Researcher: How does a small protein grip a site where greasy helical side chains lie among charged ones? The target is a helix-turn-helix transcriptional regulator from Gammaproteobacteria, and the binder has 94 residues.

Target: MAYDPLIQALKERREAAGLSQNQTAKMIGVSLKTYQRIERGDTDIKMSHYRTLVENLKTTDLDISLDMLRIDKTTPWDVAAAARTLPPDVRTVLVSLIMMLYRDKTPE

Starting binder: SNEEEKEKLLREIVKILEKVIKKAAEKSREEILLILIAIILGVLKGADPERVESAFKIVFDIVEDDDDNSEDDKKEVKKLLKEMYKVVMKLMKV

Structure prediction before any mutation:
Amino acid sequence: MAYDPLIQALKERREAAGLSQNQTAKMIGVSLKTYQRIERGDTDIKMSHYRTLVENLKTTDLDISLDMLRIDKTTPWDVAAAARTLPPDVRTVLVSLIMMLYRDKTPE
Amino acid sequence: SNEEEKEKLLREIVKILEKVIKKAAEKSREEILLILIAIILGVLKGADPERVESAFKIVFDIVEDDDDNSEDDKKEVKKLLKEMYKVVMKLMKV
């Protein structure tokens, strides 16, 4: 199933947080049975439930995606080393996009 | 050289990324950017192509699920994402 890496990443974070399937089902507003079907891969997770899980598991889309990609984050230098391989002008564009999002979120 | 080709493809990817973020719905821009950054970093660290495809699937679904964008805007963003996907796959072969 196309969502299998995402579901595995979310499950791992649920377990690391010490949360039961029932607690997590309540968190996203579904029955325990529905949550078990999602986590088993029998039904696709809705994007609204994905977003609620990201927020409540106190993680980010970046961290979940790195988990899905199996990028080891136990050593911060692995991520920093990858970023250092980027040409300086590419890094500048990525930073400017981040700053643009921050500016766009400022109400005026 | 392979190094020059990688840099060329990375520059293409970020040009497309800029267009995607500027056209994406405001509510989803951060999600899309963070996932696409993870994809770029993952490719540089040798991520499995199947997992890269799965991460792109999430981005496509975020774009499709957005209730603030028109269908024309969603089509445009999805077209840009398909272009980015092709360049990312090419980078993985270098």

Modeller: It has to cover the hydrocarbon while giving buried polar groups partners. All structures and outcomes here are computed, and only experiments could confirm them. Mutated residues are always the binder's; the residues they touch are the target's.

Researcher: The first step puts aspartate in place of Glu31 and Leu41, phenylalanine in place of Lys45, and glutamate in place of Ile58. Glu31 and Lys45 form salt bridges with target Arg51 and Asp78, Leu41 grazes Val79, and Ile58 rests against Leu6 and Met68.

Modeller: This is far inferior by the score, and no reliable complex emerges. Putting charges against greasy surface may be costly.

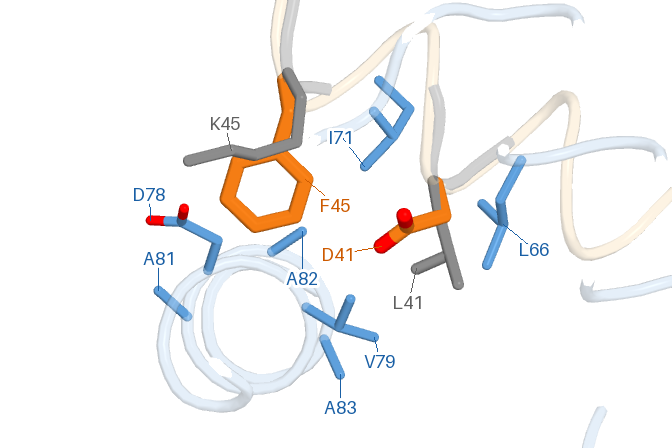
Phe45 and Asp41 laid onto the earlier pose near target Asp78, Val79 and Ala82, with old side chains gray, new ones orange and target residues blue. The close-ups each come from a single predicted structure, whose polar contacts are dashed; the discussion ignores those that don't recur across predictions.

Researcher: What about phenylalanine in place of Arg11 and valine in place of Glu18? In helix 1, Arg11 pairs with target Asp89, and Glu18 touches Val93.

Modeller: The model finds binding less likely. Phe11 meets Val90, while Val18 hardly reaches Val93. The new packing probably cannot repay the lost salt bridge.

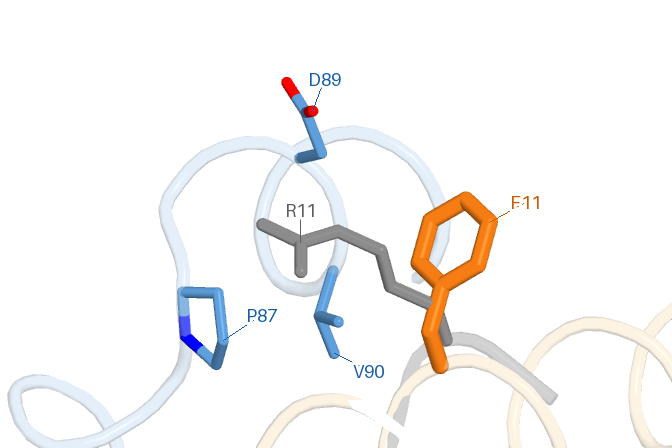
Phenylalanine in place of Arg11, with target Pro87, Asp89 and Val90.

Researcher: And valine in place of Ile21, which grazes target Met100, with tyrosine in place of Glu31, the partner of target Arg51?

Modeller: That is predicted to be damaging. Val21 reaches Leu97, but Tyr31 finds no lasting contact, plausibly leaving that polar patch underused.

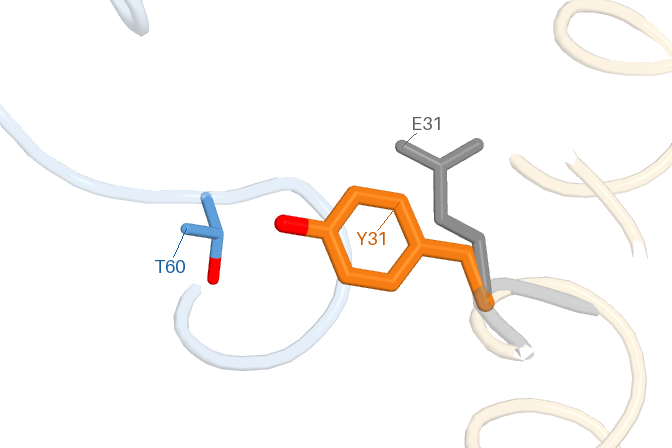
Tyrosine in place of Glu31 near target Thr60, with the old binder laid onto the new pose.

Researcher: Next come isoleucine in place of Leu33, which lies against target Leu97 and Leu101, and glutamine in place of Asp61, which hydrogen-bonds to Tyr3.

Modeller: The pair is predicted to be tolerated, without gain, so the starting binder remains the working design. Ile33 keeps only Leu97, and Gln61 loses the Tyr3 bond. Binder Glu31 trades its salt bridge for a bond to the Leu62 backbone, perhaps compensating.

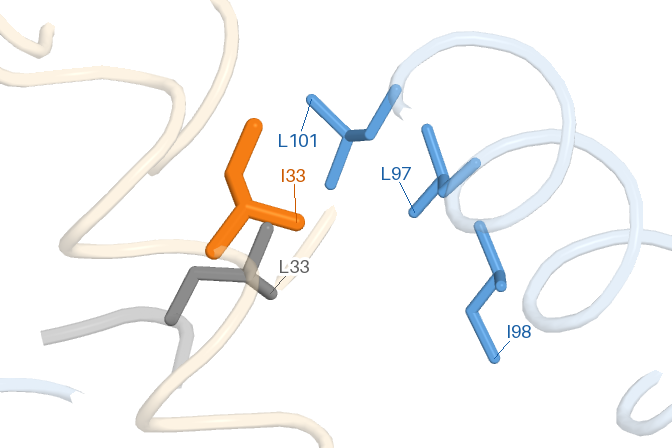
Isoleucine in place of Leu33, with target Leu97, Ile98 and Leu101.

Researcher: Suppose we put alanine in place of Gly42, which skims target Leu69, and asparagine in place of Asp61, which touches Tyr3 and Met47?

Modeller: The result is superior by the score and becomes the working design. Ala42 settles against Leu69, Asn61 hydrogen-bonds to target Arg51, and binder Glu31 bonds to the backbone of target Asp61 and Leu62. The added methyl may fill a gap and steady helix 2, though neither mutation is isolated.

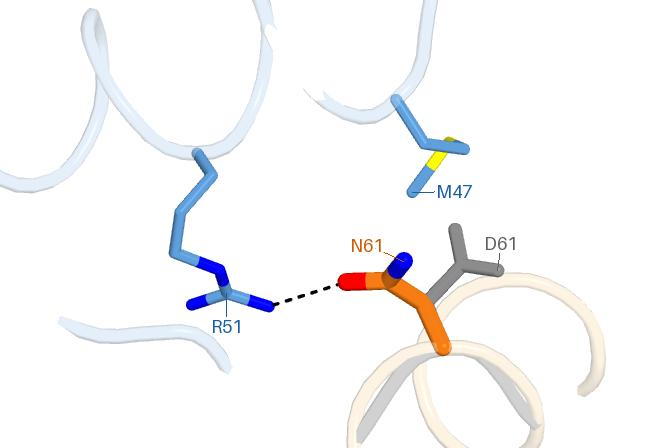
Asparagine in place of Asp61, with target Met47 and Arg51 and the old binder laid onto the new pose.

Researcher: What of tryptophan in place of both Glu30 and Ala42? Glu30 touches target Leu101 and bonds to Tyr102; Ala42 covers Leu69.

Modeller: Binding becomes much less likely, by the model. Trp30 spreads from Ile98 to Lys105 but loses the hydrogen bond, and Trp42 still meets only Leu69. That spot may suit a methyl yet be too tight for an indole.

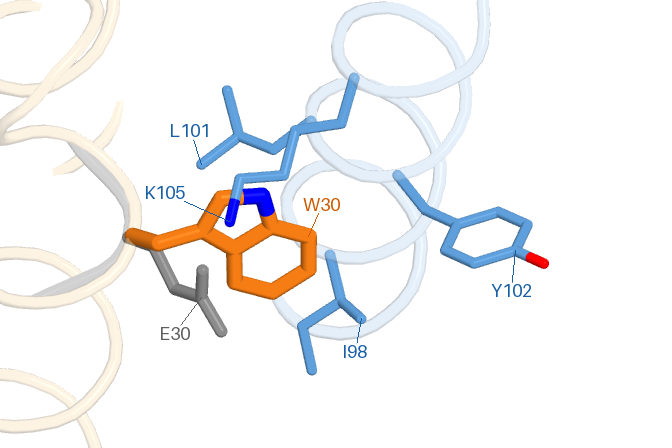
Tryptophan in place of Glu30, with target Ile98, Leu101, Tyr102 and Lys105.

Researcher: How about alanine in place of Arg29, which leans on target Leu101, and methionine in place of Ala55, which faces Leu69 from helix 3?

Modeller: The prediction is severely damaging, with no dependable binding arrangement. Methionine may be too long here, or the arginine's packing may be missed.

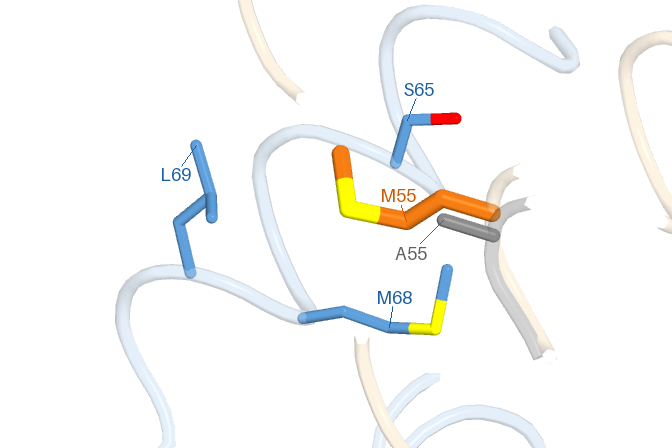
Methionine in place of Ala55, with target Ser65, Met68 and Leu69.

Researcher: Take asparagine in place of Arg11, glutamate in place of Leu17, alanine in place of Leu34 and lysine in place of Arg51. The old residues meet target Asp89, Leu97, Leu62 and the Met68 backbone, respectively.

Modeller: By the score, that is greatly inferior. Ala34 still touches Leu62, but the salt bridge and backbone bond vanish, and Glu17 scarcely reaches Leu97. A carboxylate probably suits that leucine poorly.

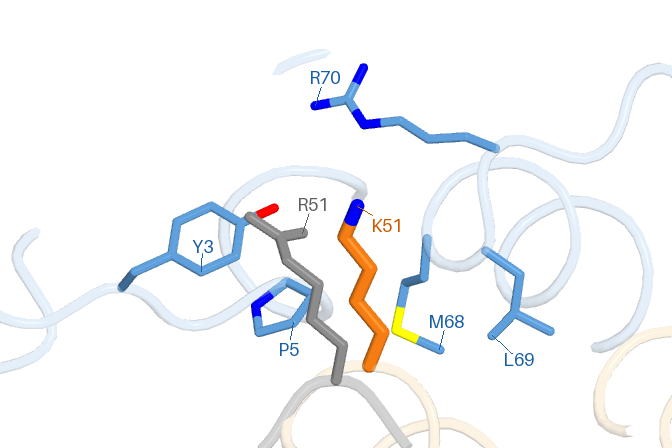
Lysine in place of Arg51, with target Pro5, Met68 and Arg70.

Researcher: Now consider tryptophan in place of Arg11 and Ile58, valine in place of Leu17, and leucine in place of Glu18. Arg11 pairs with target Asp89, Leu17 and Glu18 touch Leu97, and Ile58 lies against Tyr50 and Ile64.

Modeller: These are far less likely to bind, by the model, which gives no trustworthy complex. Crowding at position 58 and the missing Arg11 charge are possible causes.

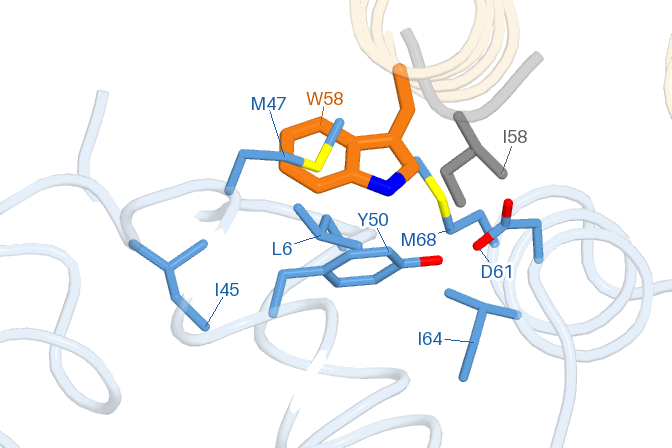
Tryptophan in place of Ile58, with target Tyr50, Ile64 and Met68.

Researcher: And histidine in place of Ala38, just brushing target Leu66, with phenylalanine in place of Ile39, which contacts Leu69?

Modeller: They are predicted to be very damaging, leaving the pose uncertain. Two rings may prevent helix 2 from lying close.

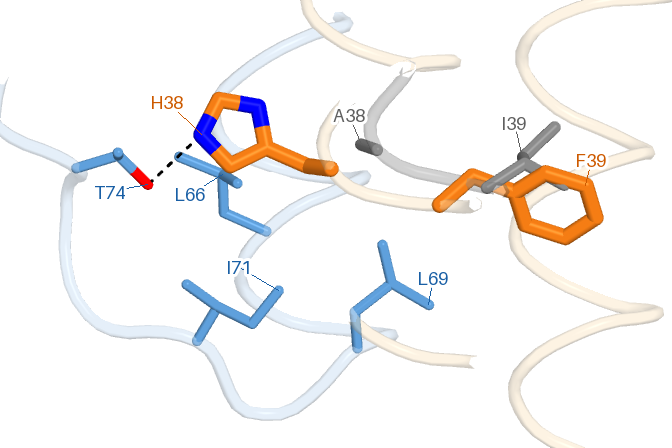
Histidine in place of Ala38 and phenylalanine in place of Ile39, with target Leu66, Leu69 and Ile71.

Researcher: What happens with arginine in place of Lys45 and lysine in place of Glu50? They currently only graze target Arg70 and Pro5, respectively.

Modeller: Both carry forward, as the pair is predicted to be advantageous. Arg45 bonds to the Arg70 backbone and lies against Asp78 and Ala82, while Lys50 covers Tyr3 and Pro5. Arginine's reach and extra hydrogen-bond donors may help it span that region.

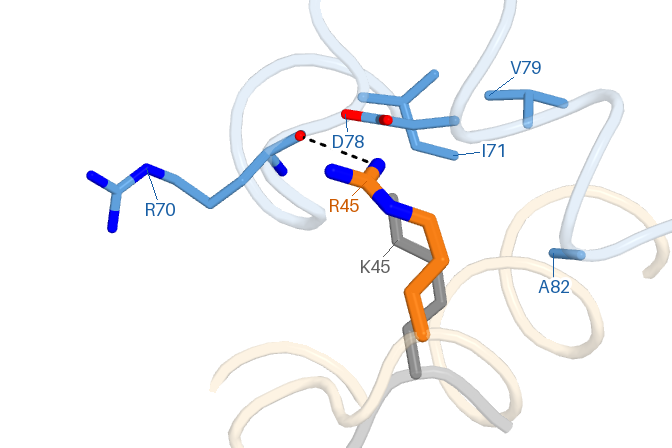
Arginine in place of Lys45, with target Arg70, Asp78 and Ala82.

Researcher: Next is asparagine in place of Ile37, leucine in place of Ala38 and Ala55, and histidine in place of Arg45. Ile37 touches target Ile98, the alanines border Leu69, and Arg45 holds the Arg70 backbone.

Modeller: This proves much inferior by the score. The leucines add packing, but Asn37 nearly loses Ile98, and His45 retains only Ala82. Those losses probably outweigh the gains.

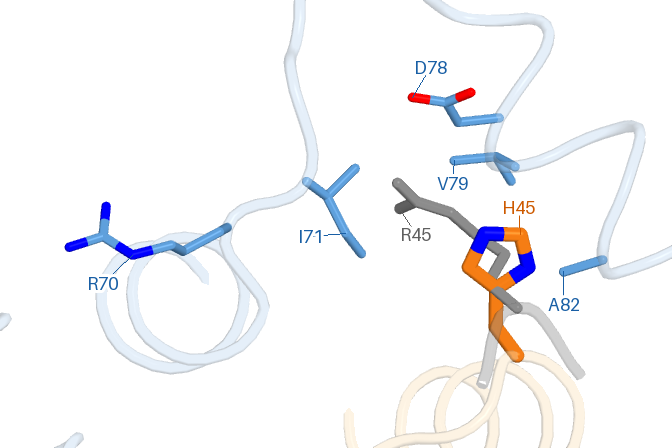
Histidine in place of Arg45, with target Arg70, Asp78 and Ala82.

Researcher: Consider arginine in place of Glu7, which touches target Pro87, and glutamate in place of Ala47, a loop residue with no regular partner.

Modeller: Predicted binding is about unchanged, and neither is kept. Glu47 forms a salt bridge with Arg70, but Arg7 drifts from Pro87, so the effects may cancel.

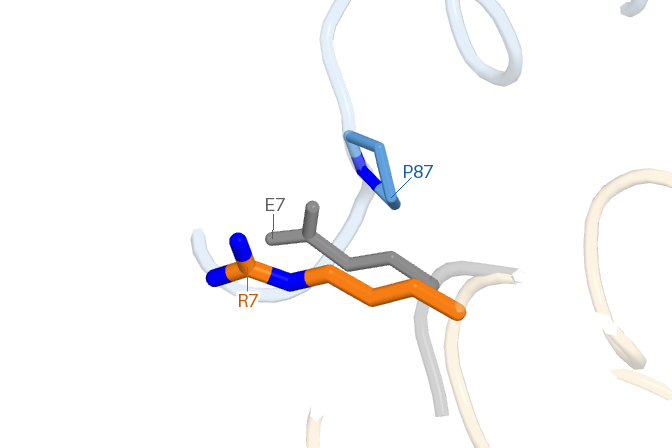
Arginine in place of Glu7, with target Pro87.

Researcher: What about valine in place of Leu17, against target Leu97, and glutamine in place of Ile35, against Asp61, Leu62 and Ser65?

Modeller: The model makes binding far less likely. Gln35 gains hydrogen bonds to Ser65 and the Asp61 backbone, but binder Glu31 loses its own bond to that backbone. Val17 leaves Leu97, apparently too short to reach.

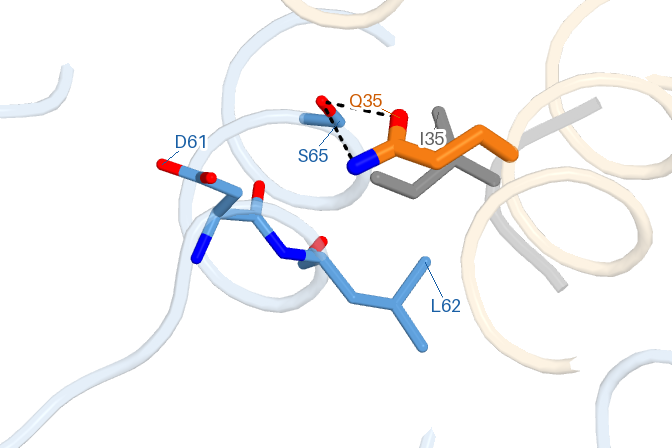
Glutamine in place of Ile35, with target Asp61, Leu62 and Ser65.

Researcher: And tyrosine in place of both Glu31, now bonded to the target backbone, and Ser54, which touches Pro5 and Met68?

Modeller: That is inferior by the score. Tyr54 adds Asp4 and Leu6, while Tyr31 rests on Thr60 and Leu62 without the backbone bonds. Ring packing seems a poor substitute for them.

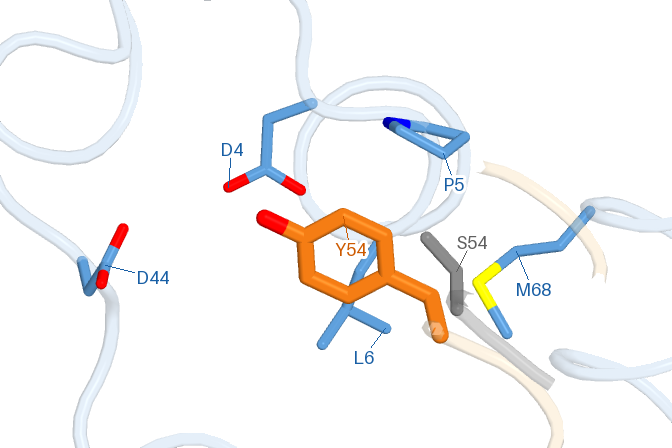
Tyrosine in place of Ser54, with target Asp4, Pro5, Leu6 and Met68.

Researcher: Take threonine in place of Glu18, glutamate in place of Ala47, glycine in place of Ser54 and valine in place of Ala55. Glu18 touches target Val93 and Leu97, Ala47 nothing steadily, Ser54 Pro5 and Met68, and Ala55 Leu69.

Modeller: The set is superior by the score and joins the working design. Thr18 keeps Leu97, Glu47 pairs with Arg70, Gly54 withdraws, and Val55 covers Ser65, Met68 and Leu69. Compact valine may fit better than longer side chains, but no mutation earns sole credit.

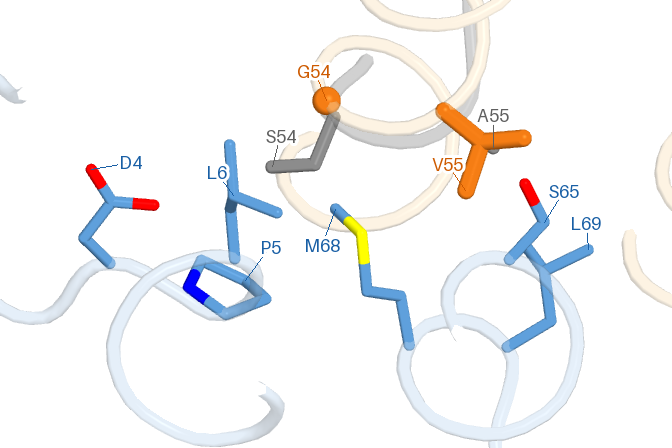
Valine in place of Ala55 and glycine in place of Ser54, with target Pro5, Ser65, Met68 and Leu69.

Researcher: Which design is best overall?

Modeller: This last one, predicted to be far superior to the start, with a confidently modelled interface.

Final binder: SNEEEKEKLLREIVKILTKVIKKAAEKSREEILLILIAIILAVLRGEDPKRVEGVFKIVFNIVEDDDDNSEDDKKEVKKLLKEMYKVVMKLMKV

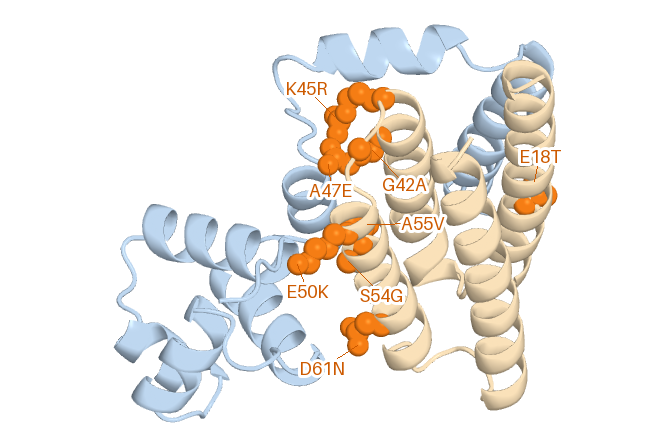
The final complex, with target pale blue, binder pale orange and changed side chains as orange spheres.

Researcher: So what does this target want?

Modeller: The predictions favor aliphatic binder residues at 14, 17, 33 and 37 against the target's Val90-to-Leu101 helix, and at 34 and 35 against Leu62. Near Leu69, they favor compact ones: Ala38, Ala42 and Val55.

Around that core, they favor binder Arg11, Arg45 and Glu47 opposite target Asp89, Asp78 and Arg70. Binder Glu31, Arg45 and Arg51 hold target backbone, and Asn61 meets target Arg51.

Although the mutations come in groups, the predictions argue against charges on greasy patches, rings in tight spaces, shortening Leu17, and trading polar anchors for bulk.